User: The target is a DUF2190 domain-containing protein from Pseudomonadota, and the binder is a nanobody.

Target sequence: MRNHGLVKTFFAAAAFEGYRIVKFGADDDTVALATAPADKSLGVVDMLGASAAGVSCDIVLTGIAEVEYGGPVTRNDDLTADAQGRAVVAASGNRIIGKAMATGVLGDIGSVLLDRGVAA

Starting nanobody: QVQLQESGGGLVQAGGSLRLSCAASAAVSSFRAVGWYRQAPGKERAAAAAAYSDGYTRAADSVKGRFTISRDNAKNTVYLQMNSLKPEDTAVYYCAALGRSPPRRLYWGQGTQVTVSS

Computed backbone of the complex, before any changes:
Amino acid sequence: MRNHGLVKTFFAAAAFEGYRIVKFGADDDTVALATAPADKSLGVVDMLGASAAGVSCDIVLTGIAEVEYGGPVTRNDDLTADAQGRAVVAASGNRIIGKAMATGVLGDIGSVLLDRGVAA
Amino acid sequence: QVQLQESGGGLVQAGGSLRLSCAASAAVSSFRAVGWYRQAPGKERAAAAAAYSDGYTRAADSVKGRFTISRDNAKNTVYLQMNSLKPEDTAVYYCAALGRSPPRRLYWGQGTQVTVSS
């Protein structure tokens, strides 16, 4: 389900698929793929992703975003980024992008309520 | 299972226009998102335009201002209006949709060829 609050346009540091978790890149207007649970995840890129470095991309910053799952996810799990910027269940101490709004499996386009923090 | 079928491709001269259609087997109003992707020879498939259930639409930088995605719920069809076509727009164009119900995957059409001659 898509019920985003704030969407902002950024420039991509590299190519990446749609529905992936991103973090800040080198400056205020640039995002890169989040690739680890320790990354300070910012939001989720929309369906379009980014086809190359330097192109504009829309990042969902608040509300409910669609995100690709990188493994089994149960509704209400805390989610973090895997090596491909997909959402996986966070372990204690991981940075989280938000809470799963839908149960799913690897490759599903699931839903996340964006609520950045650290998993307990 | 959702089936998507593209049509409207063909040969067009640079500067021309073309409208692609994507007929869906499920109600278009029920999709969370619909999009058009394209794959040029020797390149990876890339998104060109998307429309979301809240009415928000977006186009990639390379086609912004020239391509417009829209829906016609009565005809159960998604459109891509392509104006000011350039030879670099030559590609196979694919319709994609994200449904509201499981399985929560992108459904893809088979594609339609667009060729823009100079």
């Amino acid at each position: 389900m898509r019920n985003h609050g704030l969407v902002k346009t950024f420039f991509a540091a590299a190519a990446f698929e749609g529905y992936r978790i991103v973090k800040f890149g080198a400056d205020d207007d640039t995002v890169a793929l989040a690739t680890a649970p320790a990354d300070k995840s910012l939001g989720v890129v929309d369906m379009l992703g980014a086809s190359a470095a330097g192109v504009s991309c829309d990042i969902v910053l608040t509300g409910i975003a669609e995100v690709e799952y990188g493994g089994p996810v149960t509704r209400n799990d805390d989610l973090t980024a895997d090596a491909q910027g997909r959402a996986v269940v966070a372990a204690s101490g991981n940075r989280i992008i938000g809470k799963a709004m839908a149960t799913g499996v690897l490759g599903d386009i699931g839903s996340v309520l964006l609520d950045r923090g650290v998993a307990a | 299972q959702v089936q998507l079928q593209e049509s409207g491709g063909g040969l067009v001269q640079a500067g021309g226009s073309l409208r692609l259609s994507c007929a869906a087997s499920a109600a278009v109003s029920s999709f969370r998102a619909v999009g058009w992707y394209r794959q040029a020879p020797g390149k990876e498939r890339a998104a060109a335009a998307a429309a979301y259930s809240d009415g928000y639409t977006r186009a990639a930088d390379s086609v912004k201002g020239r391509f417009t995605i829209s829906r016609d719920n009565a005809k159960n069809t998604v459109y891509l209006q392509m104006n000011s076509l350039k030879p670099e727009d030559t590609a196979v164009y694919y319709c994609a949709a994200l449904g509201r119900s499981p399985p929560r995957r992108l459904y893809w059409g088979q594609g339609t060829q667009v060729t823009v001659s100079s």

Where does the nanobody sit?

Advisor: It covers a patch of strands and loops that includes the target's hydrophobic M47, L48 and I109, its basic R2, and its acidic D46, D58, E66 and D108. All three CDRs and some framework residues take part. Numbering is sequential along each chain, with no antibody scheme. Every structure and outcome here is computed rather than measured.

User: What does the binder mutation D54→N do?

Advisor: It is predicted to destabilize the complex greatly. In CDR2, D54 forms a salt bridge with target R2 and a hydrogen bond to target H4, whereas the variant has no reliable pose. Asparagine is similar in size but neutral, which suggests that the charge matters.

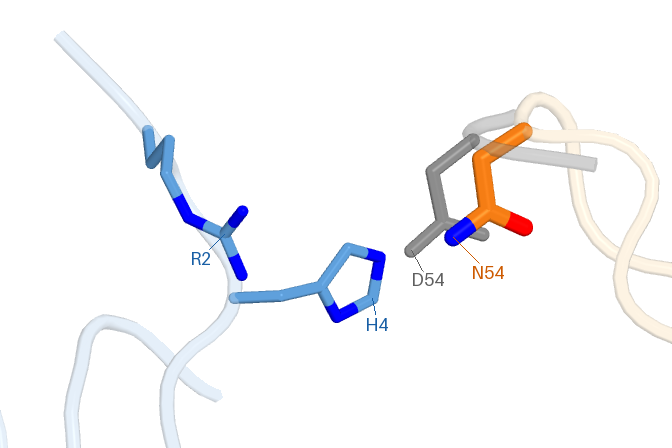
D54→N beside target R2 and H4, with the old side chain gray, the new one orange and target residues blue. Throughout, dashed lines are the polar contacts of just the one model drawn; the text counts only contacts that most of the models share.

User: And Y56→W, in the same loop?

Advisor: Computed binding goes down. Binder Y56 has no persistent target contact, and the variant cannot be placed with confidence, so contacts do not explain the loss.

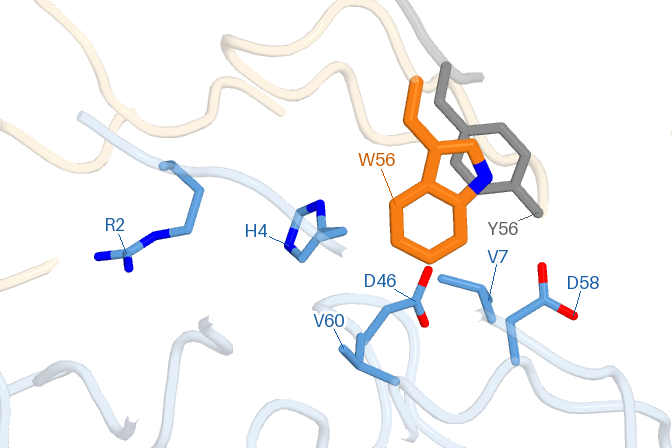
Y56→W with target R2, H4, D46 and D58.

User: What about L106→I in CDR3?

Advisor: It is computed to be strongly unfavorable. Binder L106 only grazes target M47, yet its isomer leaves no dependable pose. Isoleucine's branching near the backbone may disturb the loop.

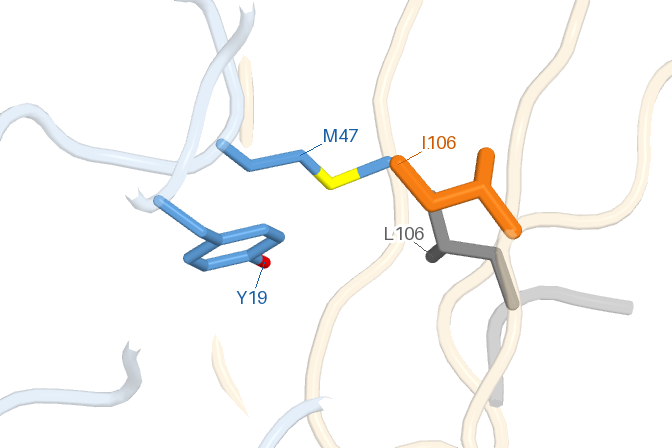
L106→I with target Y19 and M47.

User: How does R32→M in CDR1 fare?

Advisor: The modelled interface improves, and this variant replaces the start as the incumbent, the best design so far. Arginine lies against target M1 and E66, forming a salt bridge with the latter. Methionine keeps only the packing against E66, and binder Y52 and D54 each lose a hydrogen bond, though D54 gains packing against target R2. The contacts offer no clear reason, but a neutral side chain may cost less to bury here.

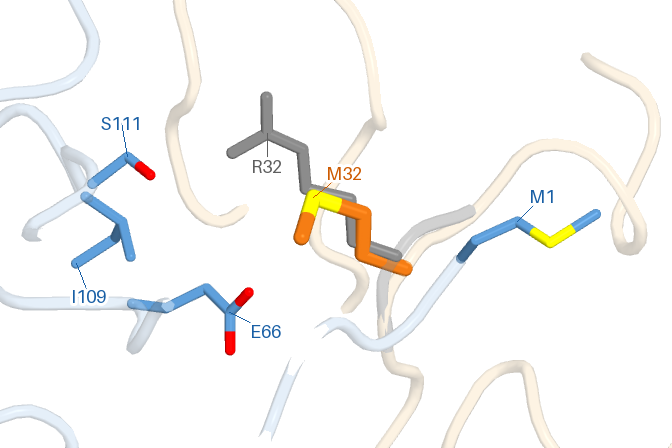
R32→M with target M1, E66, I109 and S111.

User: With M32 in place, what does Y52→K do?

Advisor: Computed binding drops sharply. This CDR2 tyrosine rests against target R2, D46 and M47 and hydrogen-bonds to D46. Lysine instead pairs with target E66, and the salt bridge from binder D54 to target R2 disappears. One new charge pair apparently cannot replace that network.

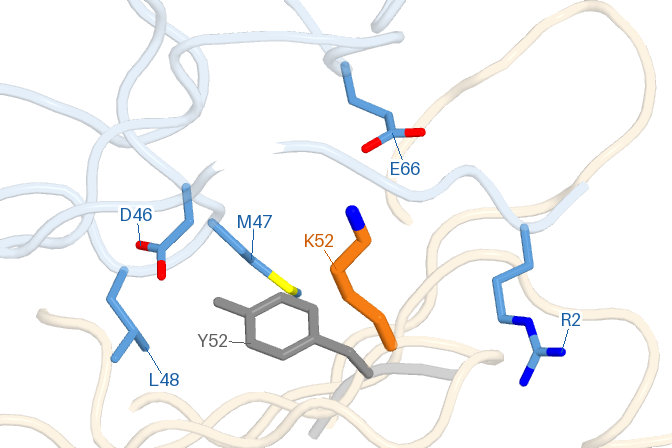
Y52→K with target R2, D46, M47 and E66.

User: And R100→L in CDR3?

Advisor: Computed binding is essentially unchanged, so the incumbent stays. Arginine merely brushes target M1 and leucine makes no lasting contact, although binder L98 gains packing against target E66.

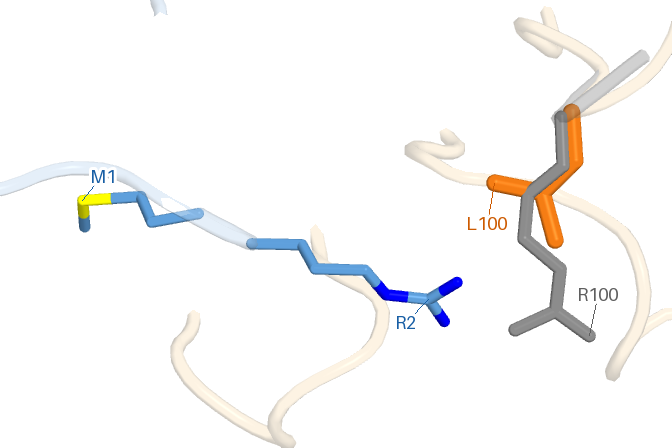
R100→L with target M1 and R2.

User: What happens with R105→D?

Advisor: It is predicted to destabilize the complex severely. In CDR3, R105 forms a salt bridge with target D108, lies against target G107 and hydrogen-bonds to the backbone of target L106. No trustworthy pose emerges with aspartate, which is shorter and probably repelled by D108.

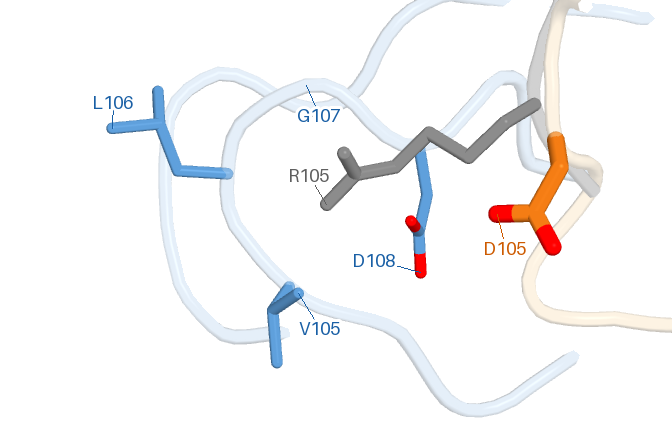
R105→D laid onto the earlier design's pose, with target L106, G107 and D108.

User: And next door, R104→I?

Advisor: This is computed to be highly unfavorable. Binder R104 makes a backbone-to-backbone hydrogen bond with target I109, and the variant's placement is uncertain. Isoleucine could in principle make the same bond, so that contact alone does not explain the result.

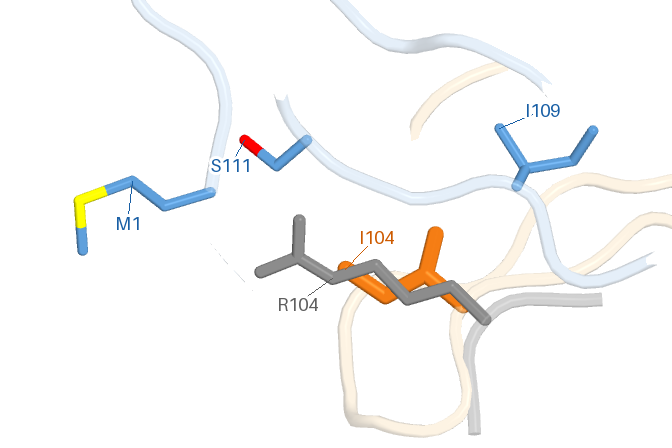
R104→I with target M1, I109 and S111.

User: What does R58→N in CDR2 do?

Advisor: Computed binding holds about level, and the mutation is not kept. Binder R58 forms salt bridges with target D46 and D58, and also contacts target L48, S56 and C57. Asparagine hydrogen-bonds to both acids and still touches L48, while neighboring contacts rearrange. Neutral hydrogen bonds seem able to stand in for the charge pairs.

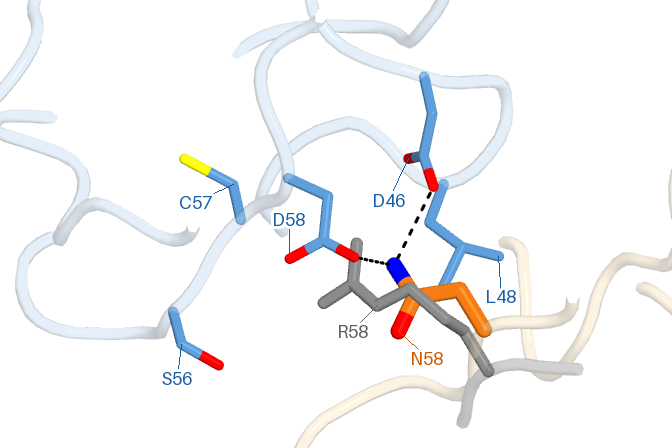
R58→N with target D46, L48 and D58.

User: And R58→D?

Advisor: The modelled interface deteriorates. Aspartate still touches target L48, but puts a negative charge near target D46 and D58, where arginine forms salt bridges. Since the similarly sized asparagine is tolerated, repulsion is the likely cause.

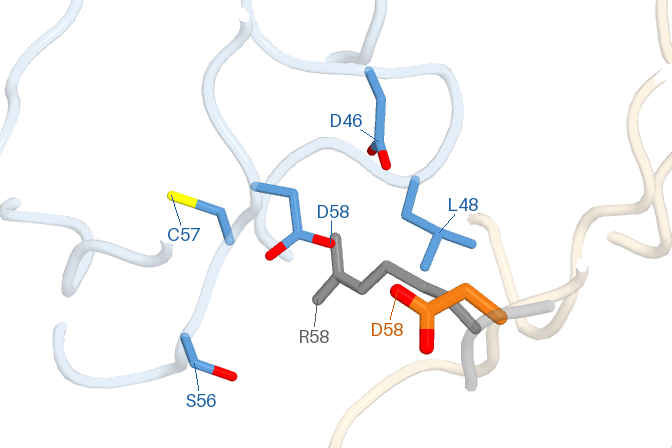
R58→D with target D46, L48 and D58.

User: How about S53→N in CDR2?

Advisor: It is computed to be roughly neutral, so serine stays. A hydrogen bond to the backbone of target R2 gives way to glancing contact with target M1 and R2. Binder M32 gains packing against target M1, while binder Y52 loses contacts with target D46 and M47.

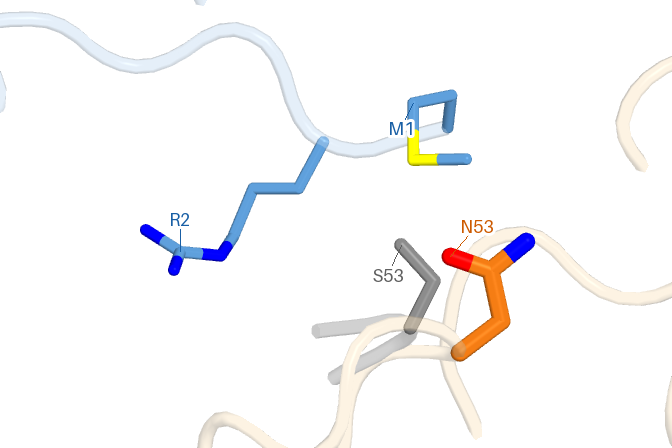
S53→N with target M1 and R2.

User: What about V34→T in CDR1?

Advisor: The modelled interface neither improves nor deteriorates appreciably, and the incumbent stands. The two side chains have similar shapes, and both only skim target M47.

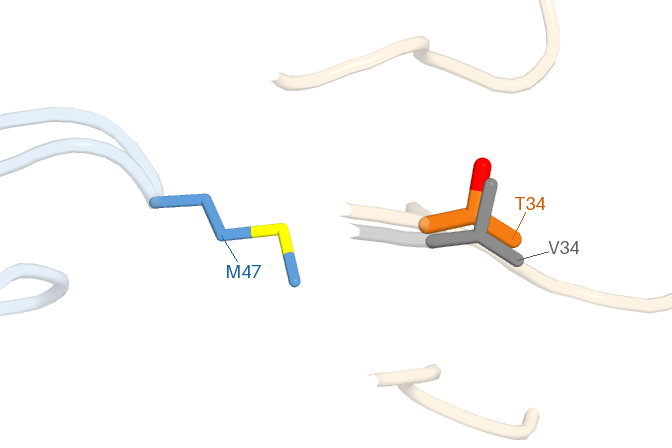
V34→T with target M47.

User: What comes of L98→H in CDR3?

Advisor: Computed binding goes up greatly, and H98 joins M32 in the incumbent. Leucine sits against target Y19 and I109. Histidine keeps both contacts and adds a hydrogen bond to Y19, which plausibly explains the gain, since its ring offers both a packing surface and polar nitrogens. Shifts elsewhere may contribute: binder Y52, for example, leaves target D46, meets target H4 and hydrogen-bonds to the backbone of target M47.

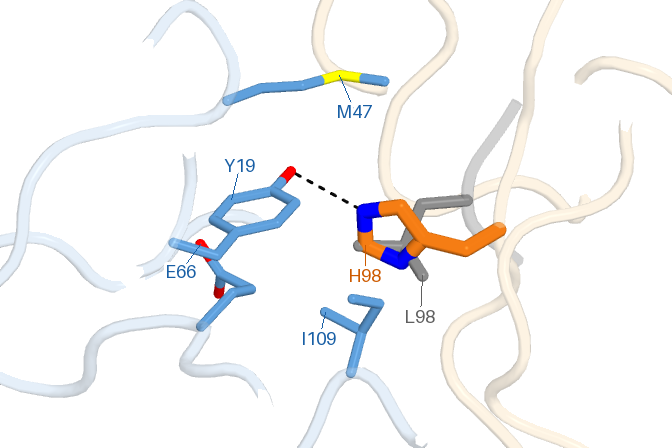
L98→H with target Y19, M47, E66 and I109.

User: On that incumbent, what does Y56→R do?

Advisor: The modelled interface deteriorates badly. Binder Y56 now lies against target R2 and hydrogen-bonds to target D58. Arginine loses both contacts and brings its positive charge close to R2, probably causing repulsion.

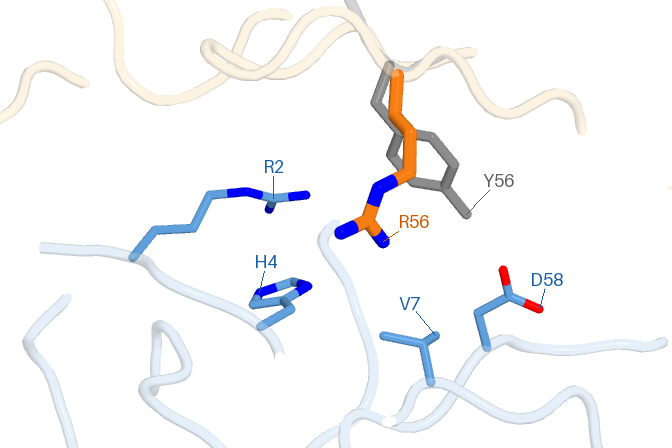
Y56→R with target R2, H4, V7 and D58.

User: How does a trial of L106→I go in this background?

Advisor: Computed binding again falls steeply. Leucine lightly touches target M47 and I109, while isoleucine packs against target Y19 and I109. Elsewhere, binder R58 and D61 lose packing against target D46 and S56, respectively. Both trials fit the idea that isoleucine alters the loop or how the binder sits.

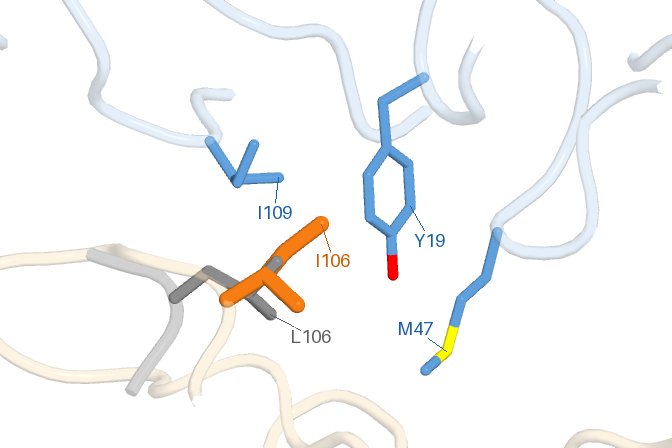
L106→I with target Y19, M47 and I109.

User: And R104→K?

Advisor: It is predicted to destabilize the complex strongly. Lysine keeps the charge and the backbone hydrogen bond with target I109, but packing moves from target D108 to I109. Taken with the isoleucine result, this suggests that arginine's reach or flat guanidinium group matters.

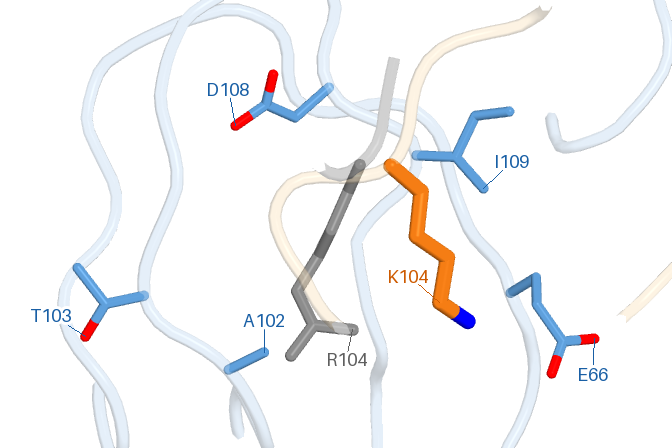
R104→K with target A102, D108 and I109.

User: What about Y52→N?

Advisor: It is computed to be very unfavorable. Tyrosine spans target R2 and H4 and hydrogen-bonds to the backbone of target M47, while asparagine yields no convincing pose. As with lysine, losing the broad aromatic ring is the likely problem.

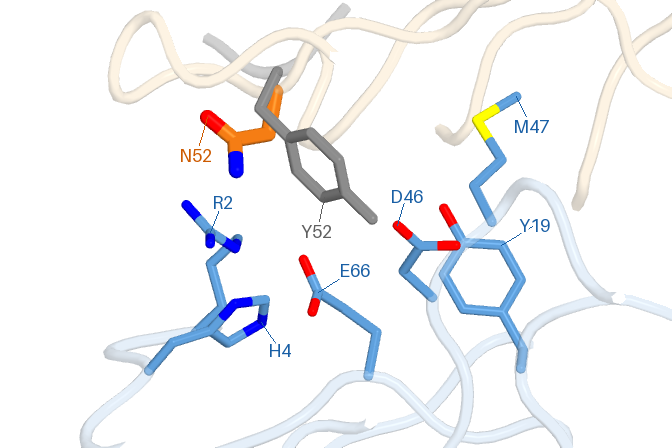
Y52→N with target R2, H4, D46 and M47.

User: What does A50→V in CDR2 do?

Advisor: It is predicted to stabilize the complex and is carried forward. In the incumbent, alanine touches only target M47, whereas valine reaches both M47 and L48. Its two extra methyl groups plausibly fill space against this hydrophobic pair. Binder framework residue A46 also gains contact with target S51, while binder R58 loses packing against target D46.

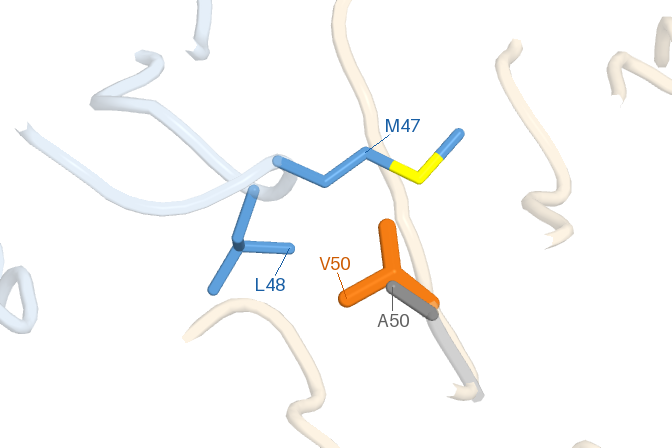
A50→V with target M47 and L48.

User: Which design is best overall?

Advisor: The one carrying R32→M/A50→V/L98→H. Its computed binding is far above the starting design's, and its interface is predicted with confidence.

Final nanobody: QVQLQESGGGLVQAGGSLRLSCAASAAVSSFMAVGWYRQAPGKERAAAAVAYSDGYTRAADSVKGRFTISRDNAKNTVYLQMNSLKPEDTAVYYCAAHGRSPPRRLYWGQGTQVTVSS

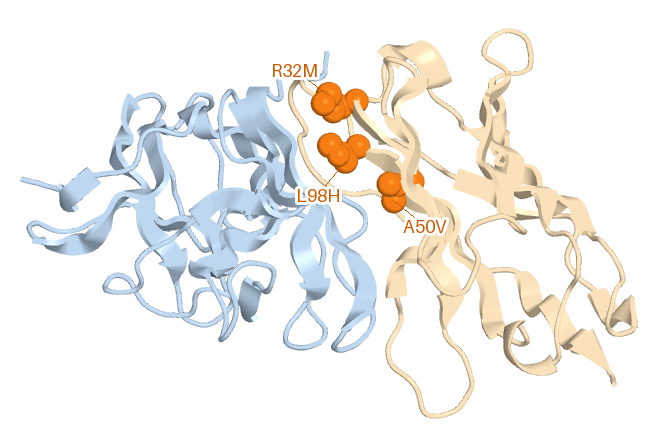
The whole final complex, with the target pale blue, the binder pale orange and the side chains from R32→M/A50→V/L98→H as orange spheres.

User: What does this target want from a binder?

Advisor: The predictions favor hydrophobic cover for target M47 and L48, supplied by binder V50 and framework Y37 and A47. Around target R2, they favor tyrosines at binder positions 52 and 56 and an acid at 54. Binder position 58 suits a hydrogen-bond donor, charged or neutral, facing target D46 and D58, while binder D61, which is untested, hydrogen-bonds to target S56.

They also favor methionine over arginine at binder position 32, against target E66, and histidine at 98, which both packs and hydrogen-bonds at target Y19. Arginine is preferred at binder positions 104 and 105, near target D108, although R105 is not among the final design's main contacts.

The changes they disfavor in the binder are placing like charges together at 56, 58 or 105, neutralizing D54, removing the ring at 52 and enlarging the ring at 56. Even the conservative-looking R104→K and L106→I carry large predicted costs.